The site on this bacterial Archease domain-containing protein poses a mixed chemical problem. Exposed leucine and phenylalanine side chains lie among aspartates, glutamates and a few basic residues, so a binder has to cover greasy surface while accommodating charges that would otherwise sit in water.

The target sequence: MPFRFLEHIATADVAFESWGETLEELFVSSAAALLATMVHEPEQVLRSREVRIDLENEELDLLLFAFLNELVFLKDARGILLHGERVMITEQEGLLRLEALVRGERIDPSRHRFLVEVKAVTLHRLAVVNEGGQWRATVVLDV

The starting design, a 66-residue minibinder with two helices: MSPRRVRKVKAKLIAYNERHMRLLEAFAEEYRRAGDPAENRGEVAFVEALARVMHGRFLRTYAAVR

Here is the predicted structure of the unmutated complex.
């Protein structure tokens, strides 16, 4: 998945950069980075449960913020680890609408080795840009 | 950040917090209605505590937007 972790910006933060050829790919790559922050060997997380996420926002960076925080919320509230599976983003009259199908499984302490606890996705240095036809995001996590 | 964007961001933070608080309330009600208290008792208590923790995080994030 196209992402990389960034050097420490602060003691209690993890940061990543993610990219994709489309916005949908960028969102999936960002979800992958989030999961990889939380668990060792994230590809071992099974895709046995499906969850639908619907969100909207006028701003692309705040839409990504909301999407990733939804994944953190579901982890905390439902005890589920999720891959980004399929993301659709449409725009009408200045409003961006996200429909995502994400897949994962309930946390199993015998199979899932957590690396850090992600408390939230922050607004700090949050950015979504298009550079030469490629979408890129920078995200800082509160751990 | 511009004053206009600060207001927009703060409004979205409020909306996201309210959405999550409503979802946690709904999850707690689902667990209470599941019929087997022994099976779901811990999950209700956990979700209610999570709501308080998340609201605290929201307040700190909201206060930091400028």
């Amino acid at each position: 998945m196209p992402f990389r972790f960034l050097e420490h910006i602060a003691t209690a933060d993890v940061a990543f950069e993610s990219w994709g050829e489309t916005l949908e790919e960028l969102f999936v790559s960002s979800a992958a980075a989030l999961l990889a922050t939380m668990v060792h060997e994230p590809e071992q997380v099974l895709r046995s449960r499906e969850v639908r996420i619907d969100l909207e926002n006028e701003e692309l960076d705040l839409l990504l913020f909301a999407f990733l925080n939804e994944l953190v919320f579901l982890k905390d509230a439902r005890g589920i680890l999720l891959h980004g599976e399929r993301v659709m983003i449409t725009e009408q009259e200045g409003l961006l609408r996200l429909e995502a199908l994400v897949r994962g499984e309930r946390i199993d302490p015998s199979r899932h080795r957590f690396l850090v606890e992600v408390k939230a996705v922050t607004l700090h240095r949050l950015a979504v840009v298009n550079e030469g036809g490629q979408w890129r995001a920078t995200v800082v996590l509160d751990v | 950040m511009s004053p206009r964007r600060v207001r927009k961001v703060k409004a979205k933070l409020i909306a996201y917090n309210e959405r999550h608080m409503r979802l946690l309330e709904a999850f707690a009600e689902e667990y209470r209605r599941a019929g087997d208290p022994a099976e779901n008792r811990g999950e209700v208590a956990f979700v209610e505590a999570l709501a308080r923790v998340m609201h605290g995080r929201f307040l700190r994030t909201y206060a930091a937007v400028r």

All structures and effects on binding described here come from computation, and none has been measured. Each round tests a variant against the current lead, the best design so far.

## Round 1: F27Y

Binder F27, in helix 1, rests against target F73, A77 and R78. What does adding a hydroxyl with F27Y do?

It is predicted to strengthen binding, and the variant becomes the current lead. Tyrosine touches the same residues as phenylalanine, so the contacts do not explain the gain.

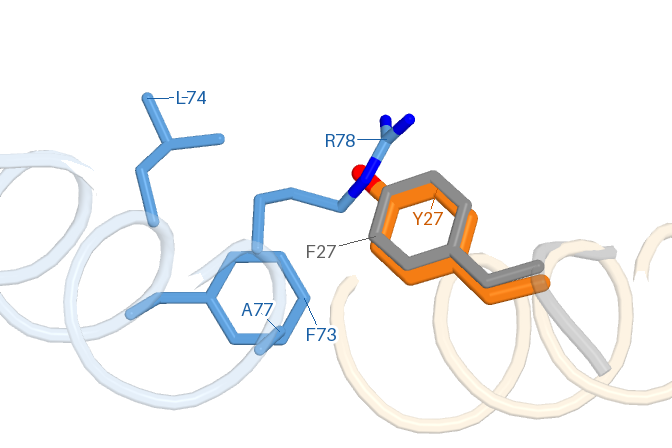
F27Y beside target F73, A77 and R78, with the old side chain gray, the new one orange and target residues blue. In every panel, a dashed line is a polar contact in that particular model; some don't hold up in repeat predictions, and the text doesn't count them.

## Round 2: L50G

In helix 2, binder L50 covers target D76 and A77. What happens when L50G removes its side chain?

Predicted binding weakens. Glycine only grazes D76, and although binder L24 and F46 now reach A77, they apparently cannot compensate. Glycine may also loosen the helix.

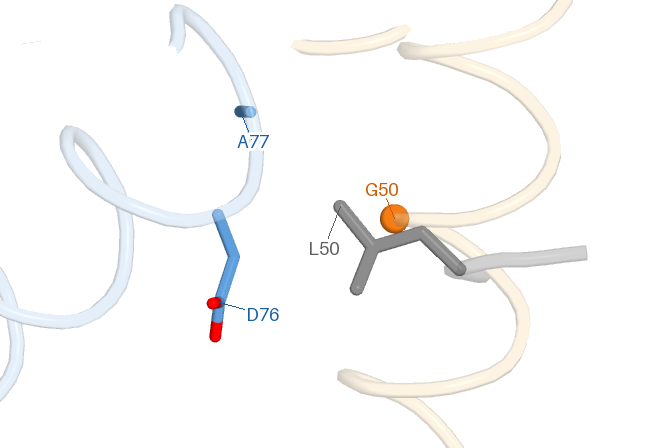
L50G with target D76 and A77.

## Round 3: Y27Q

How does Y27Q fare, putting a flexible amide in place of the binder ring that lies on target F73, A77 and R78?

Binding is predicted to stay about the same, and Y27 remains. Glutamine gives up the packing but hydrogen-bonds to the backbone of A77, which may be an even trade.

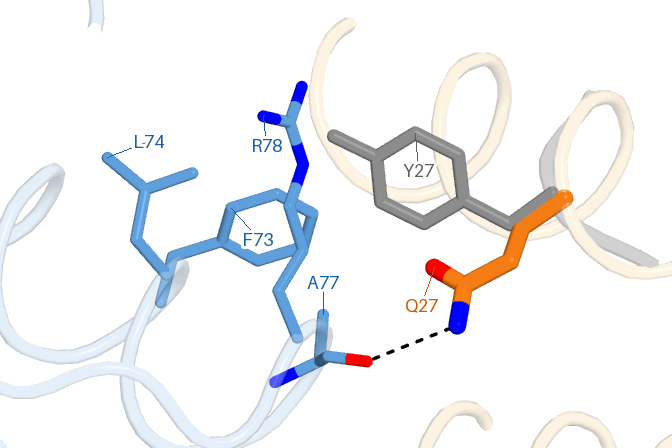
Y27Q near target F73, A77 and R78.

## Round 4: L13A

Binder L13, in helix 1, nestles against target F65 and L123. What comes of trimming it with L13A?

This replacement is predicted to weaken binding greatly, and the variant cannot be placed reliably on the target. Alanine probably leaves a gap where leucine meets hydrophobic surface.

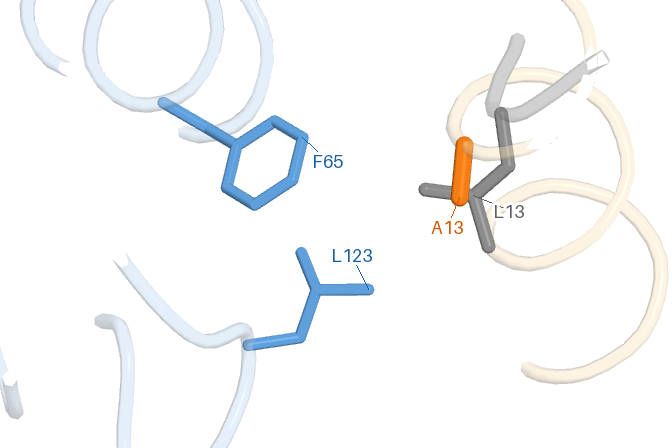
L13A with target F65 and L123.

## Round 5: Y16F/Y27Q/T61K

Binder Y16, in helix 1, touches target F65 and A66 and hydrogen-bonds to N57 and the L62 backbone. Binder Y27 lies on target F73, A77 and R78, while T61 in helix 2 skims target L123. What does Y16F/Y27Q/T61K do?

Together, the replacements are predicted to weaken binding sharply. F16 meets target A66 and N69 without the hydrogen bonds, Q27 bonds to the A77 backbone, and K61 makes only glancing contact. Since Y27Q alone is neutral, suspicion falls on the lost hydroxyl or the added lysine, but neither is isolated.

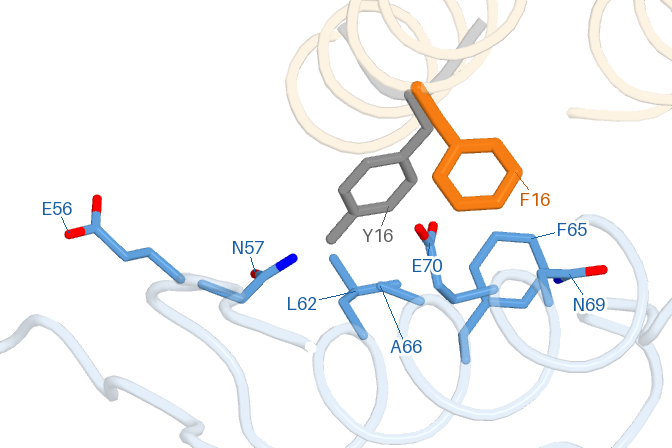
Y16F among target N57, L62, F65, A66 and N69.

## Round 6: K12Y

Binder K12, in helix 1, leans on target N57. Does the aromatic replacement K12Y make a difference?

Predicted binding is essentially unchanged, so the current lead keeps K12. Tyrosine reaches target F65 and A66, while binder R57 loses its hydrogen bond to target K119. These changes may offset each other.

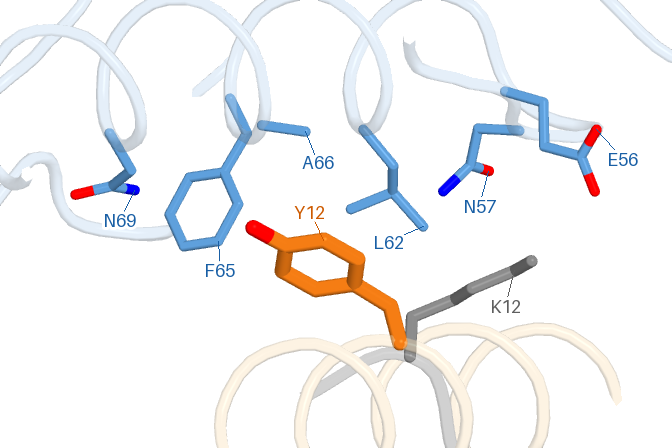
K12Y near target N57, F65 and A66.

## Round 7: H20E

In helix 1, binder H20 hydrogen-bonds to target E70 and sits against F73. How does the interface respond to H20E?

Binding is predicted to weaken severely. Glutamate keeps the F73 contact but loses the hydrogen bond, and its negative charge probably repels E70.

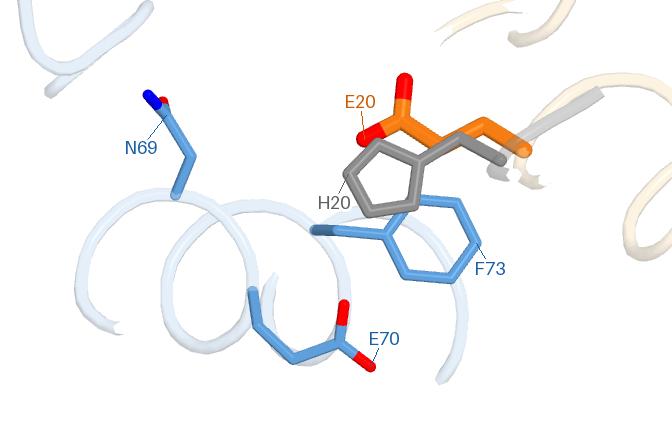
H20E with target N69, E70 and F73.

## Round 8: L13F/Y27I/L50R

Binder L13 contacts target F65 and L123, Y27 covers target F73, A77 and R78, and L50 meets target D76 and A77. What follows from L13F/Y27I/L50R?

The combination is predicted to weaken binding greatly, leaving no dependable model of the complex. Phenylalanine might crowd position 13, or arginine might fit poorly at 50, but the three effects cannot be separated.

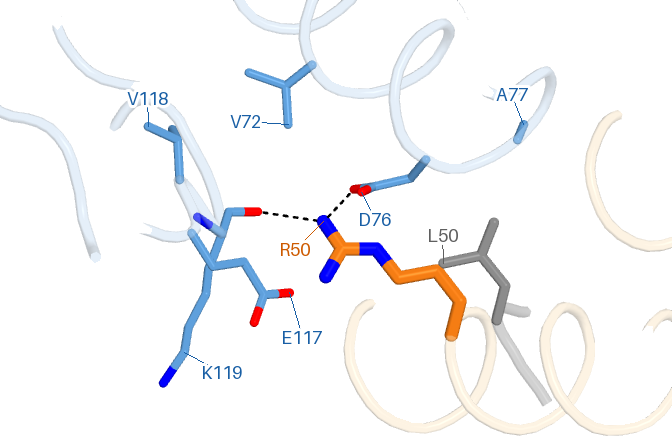
L50R near target D76, A77 and K119.

## Round 9: L24Q

Binder L24, in helix 1, presses against target F73. What is the effect of L24Q, which is similar in size but polar?

Predicted binding becomes far weaker, and the bound arrangement is uncertain. A likely reason is that an amide beside this ring gives up water without finding a hydrogen-bond partner.

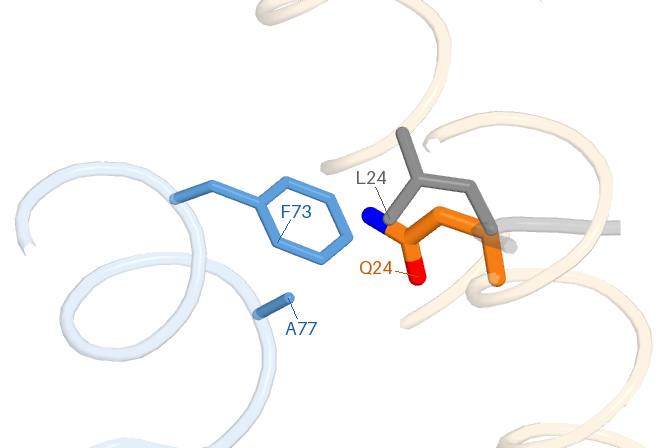
L24Q with target F73 and A77.

## Round 10: R57I

From helix 2, binder R57 lies along target K119 and hydrogen-bonds to its backbone. What changes with R57I?

The replacement is predicted to leave binding about level, and R57 stays. Isoleucine still touches K119 without the hydrogen bond, suggesting that nonpolar contact is enough here.

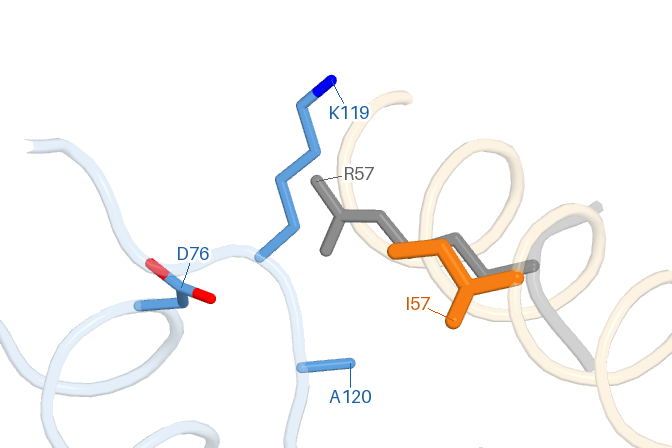
R57I beside target D76, K119 and A120.

## Round 11: Y16R/L24Y

Binder Y16 bonds to target N57 and L62 and covers F65 and A66, while binder L24 touches target F73. Where does Y16R/L24Y take the design?

The pair is predicted to weaken binding drastically, with no trustworthy placement on the target. Charge near F65 or extra bulk beside F73 could be responsible, though neither is tested alone.

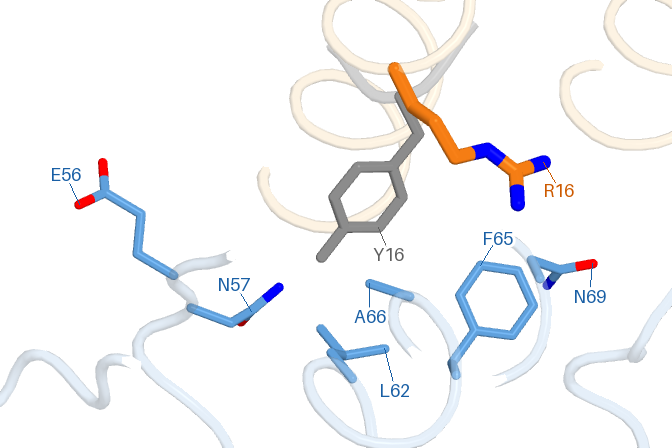
Y16R among target N57, L62, F65 and A66.

## Round 12: M54Y

Binder M54 reaches from helix 2 to target F73. What happens when M54Y puts a ring there?

Binding is predicted to strengthen, and Y54 joins the current lead. Tyrosine keeps the F73 contact and also lies against target D76, hydrogen-bonding to it. A ring with a polar tip seems well matched to this boundary between greasy and acidic surface.

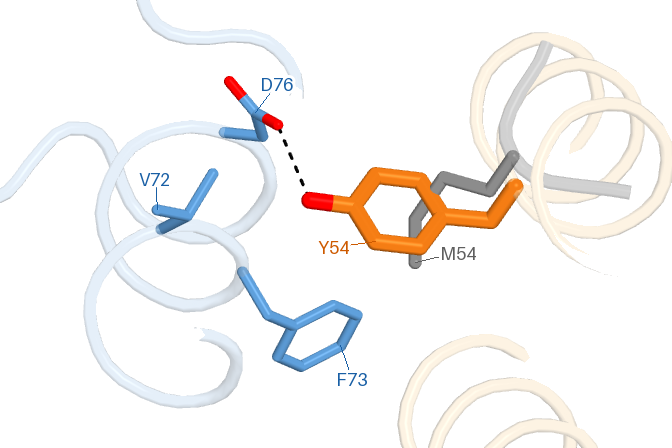
M54Y with target V72, F73 and D76.

## Round 13: Y16F/R19V/L24V

Binder R19, in helix 1, rests on target L55 and forms a salt bridge with E70. It lies between Y16, which engages target N57, L62, F65 and A66, and L24, which meets target F73. How does Y16F/R19V/L24V fare?

It is predicted to weaken binding greatly, and no reliable complex emerges. Losing the salt bridge, the hydroxyl or leucine's reach could each contribute, as could valine's low helix propensity.

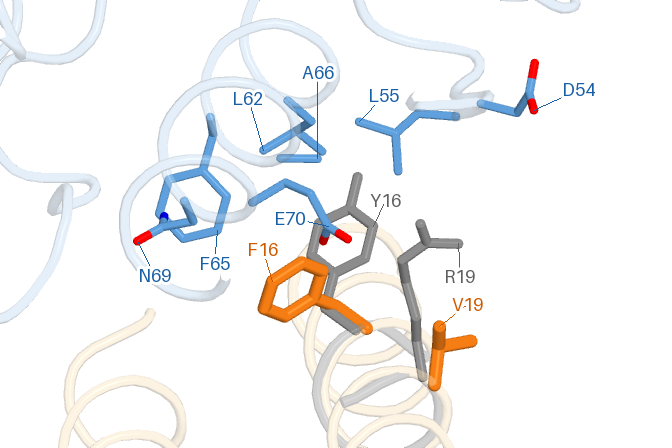
Y16F and R19V near target L55, F65 and E70, with the variant laid onto the earlier design's pose.

## Round 14: V9A

Early in helix 1, binder V9 contacts target L62. What does shrinking it with V9A do?

The smaller residue is predicted to weaken binding. Alanine scarcely reaches L62, and binder Y16 loses its hydrogen bond to that residue's backbone. Valine probably helps seat this end of the helix.

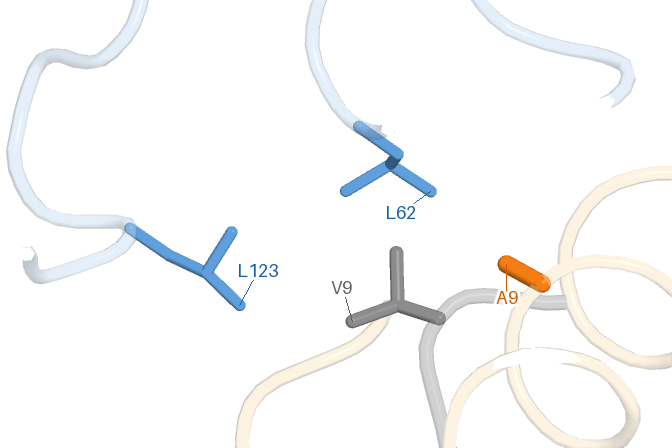
V9A with target L62 and L123.

## Round 15: H20L

What if H20L puts a hydrophobic side chain where the binder's histidine bonds to target E70 and touches F73?

Predicted binding weakens sharply. Leucine retains the F73 contact but cannot bond to E70, and binder Y16 also loses its hydrogen bonds. Taken with H20E, this suggests that position 20 needs to donate a hydrogen bond as well as cover the ring.

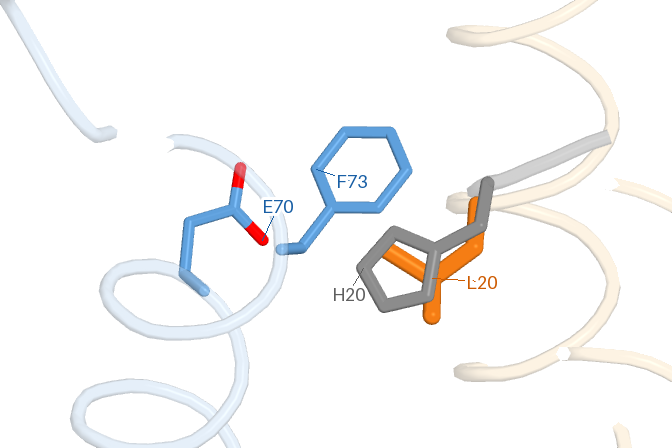
H20L beside target E70 and F73.

## Round 16: V9Y

Binder V9 makes a compact contact with target L62. How does the much larger V9Y compare?

It is predicted to weaken binding greatly, even though tyrosine touches target L62 and L123 and hydrogen-bonds to D61. The contacts do not explain the loss, though the ring may be too bulky for the helix to sit comfortably.

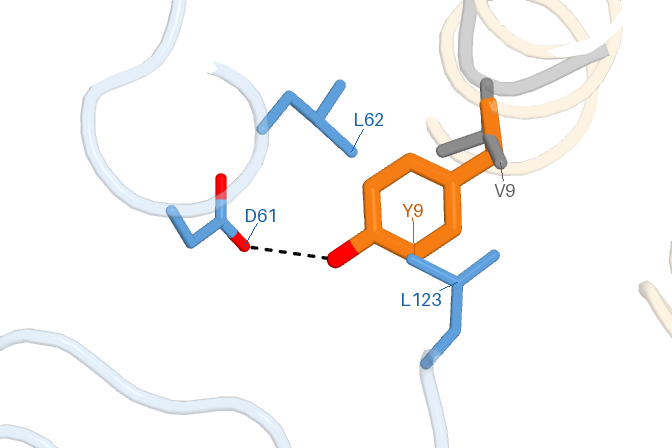
V9Y with target D61, L62 and L123.

## Round 17: Y16M/V47L

Binder Y16 still hydrogen-bonds to target N57 and L62 and covers F65 and A66, whereas V47 in helix 2 has no lasting target contact. What does Y16M/V47L bring?

The pair is predicted to strengthen binding, and both replacements carry forward. M16 settles against target F65 and N69, while L47 just brushes target A77. Flexible methionine may fit this surface well, and leucine may steady the helix, but the credit cannot be divided. The tyrosine's hydrogen bonds appear dispensable in this combination.

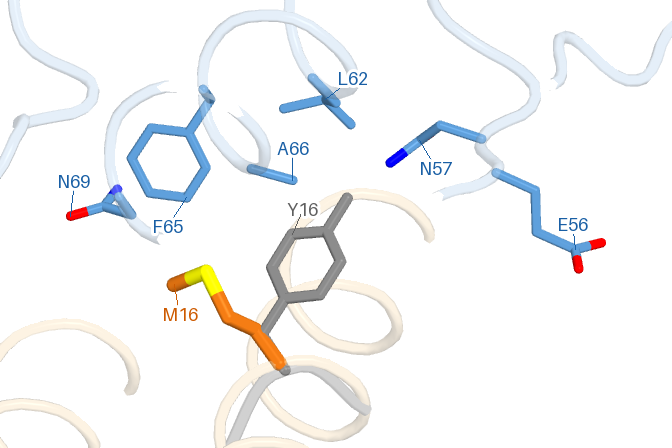
Y16M among target N57, L62, F65 and N69.

## Round 18: K12A/Y27F/P37T

In the current lead, binder K12 touches target N57 and forms a salt bridge with E58. Binder Y27 covers target F73, A77 and R78, and the binder's loop residue P37 makes no steady contact. What results from K12A/Y27F/P37T?

Binding is predicted to strengthen, so all three are kept. A12 tucks against target L62, F27 keeps the ring's contacts, and T37 still has no steady partner. Binder K8 now pairs with target E58, and binder R5 gains contact with L62. Alanine may let helix 1 settle closer, but no replacement is isolated, and the result does not show that F27 beats Y27.

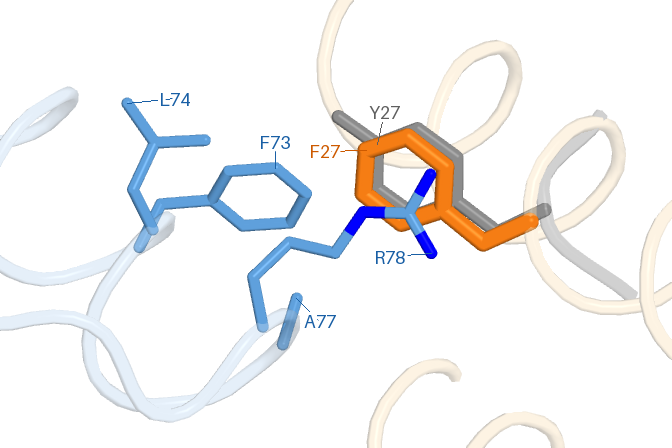
Y27F beside target F73, A77 and R78.

## What this target wants

The best design overall comes from round 18: MSPRRVRKVKAALIAMNERHMRLLEAFAEEYRRAGDTAENRGEVAFLEALARVYHGRFLRTYAAVR

It differs from the start by K12A/Y16M/P37T/V47L/M54Y and is predicted to bind far more strongly, with a confidently modelled interface.

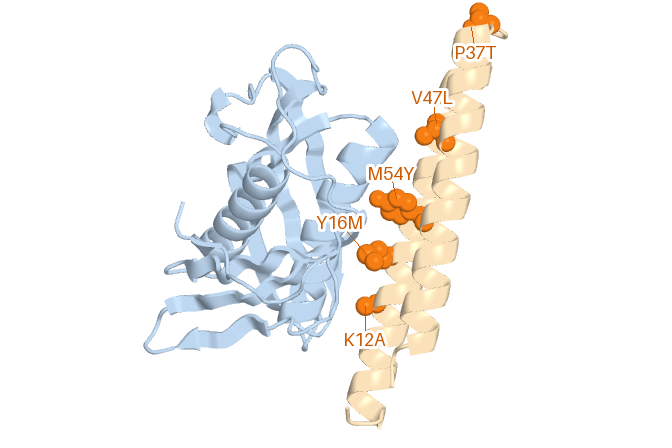
The whole final complex, with the target pale blue, the binder pale orange and side chains that differ from the start as orange spheres.

The predictions favor a closely fitted hydrophobic stripe along binder helix 1: compact valine at 9 against target L62, leucine at 13 against F65, and leucine at 24 against F73. Alanine at 12 and methionine at 16 extend that stripe, although both are supported only in combination. On helix 2, they favor leucine at 50 over target D76 and A77.

They also favor partners for the target's acids, especially histidine at 20 for E70 and tyrosine at 54 for D76, each of which touches F73 too. Binder R5, K8, R19 and E30 add salt bridges whose individual value is untested. Positions 12, 27 and 57 appear more forgiving.

The changes to avoid, by these predictions, are alanine or tyrosine at 9, alanine at 13, glutamine at 24, glycine at 50, and side chains at 20 that cannot donate a hydrogen bond to target E70.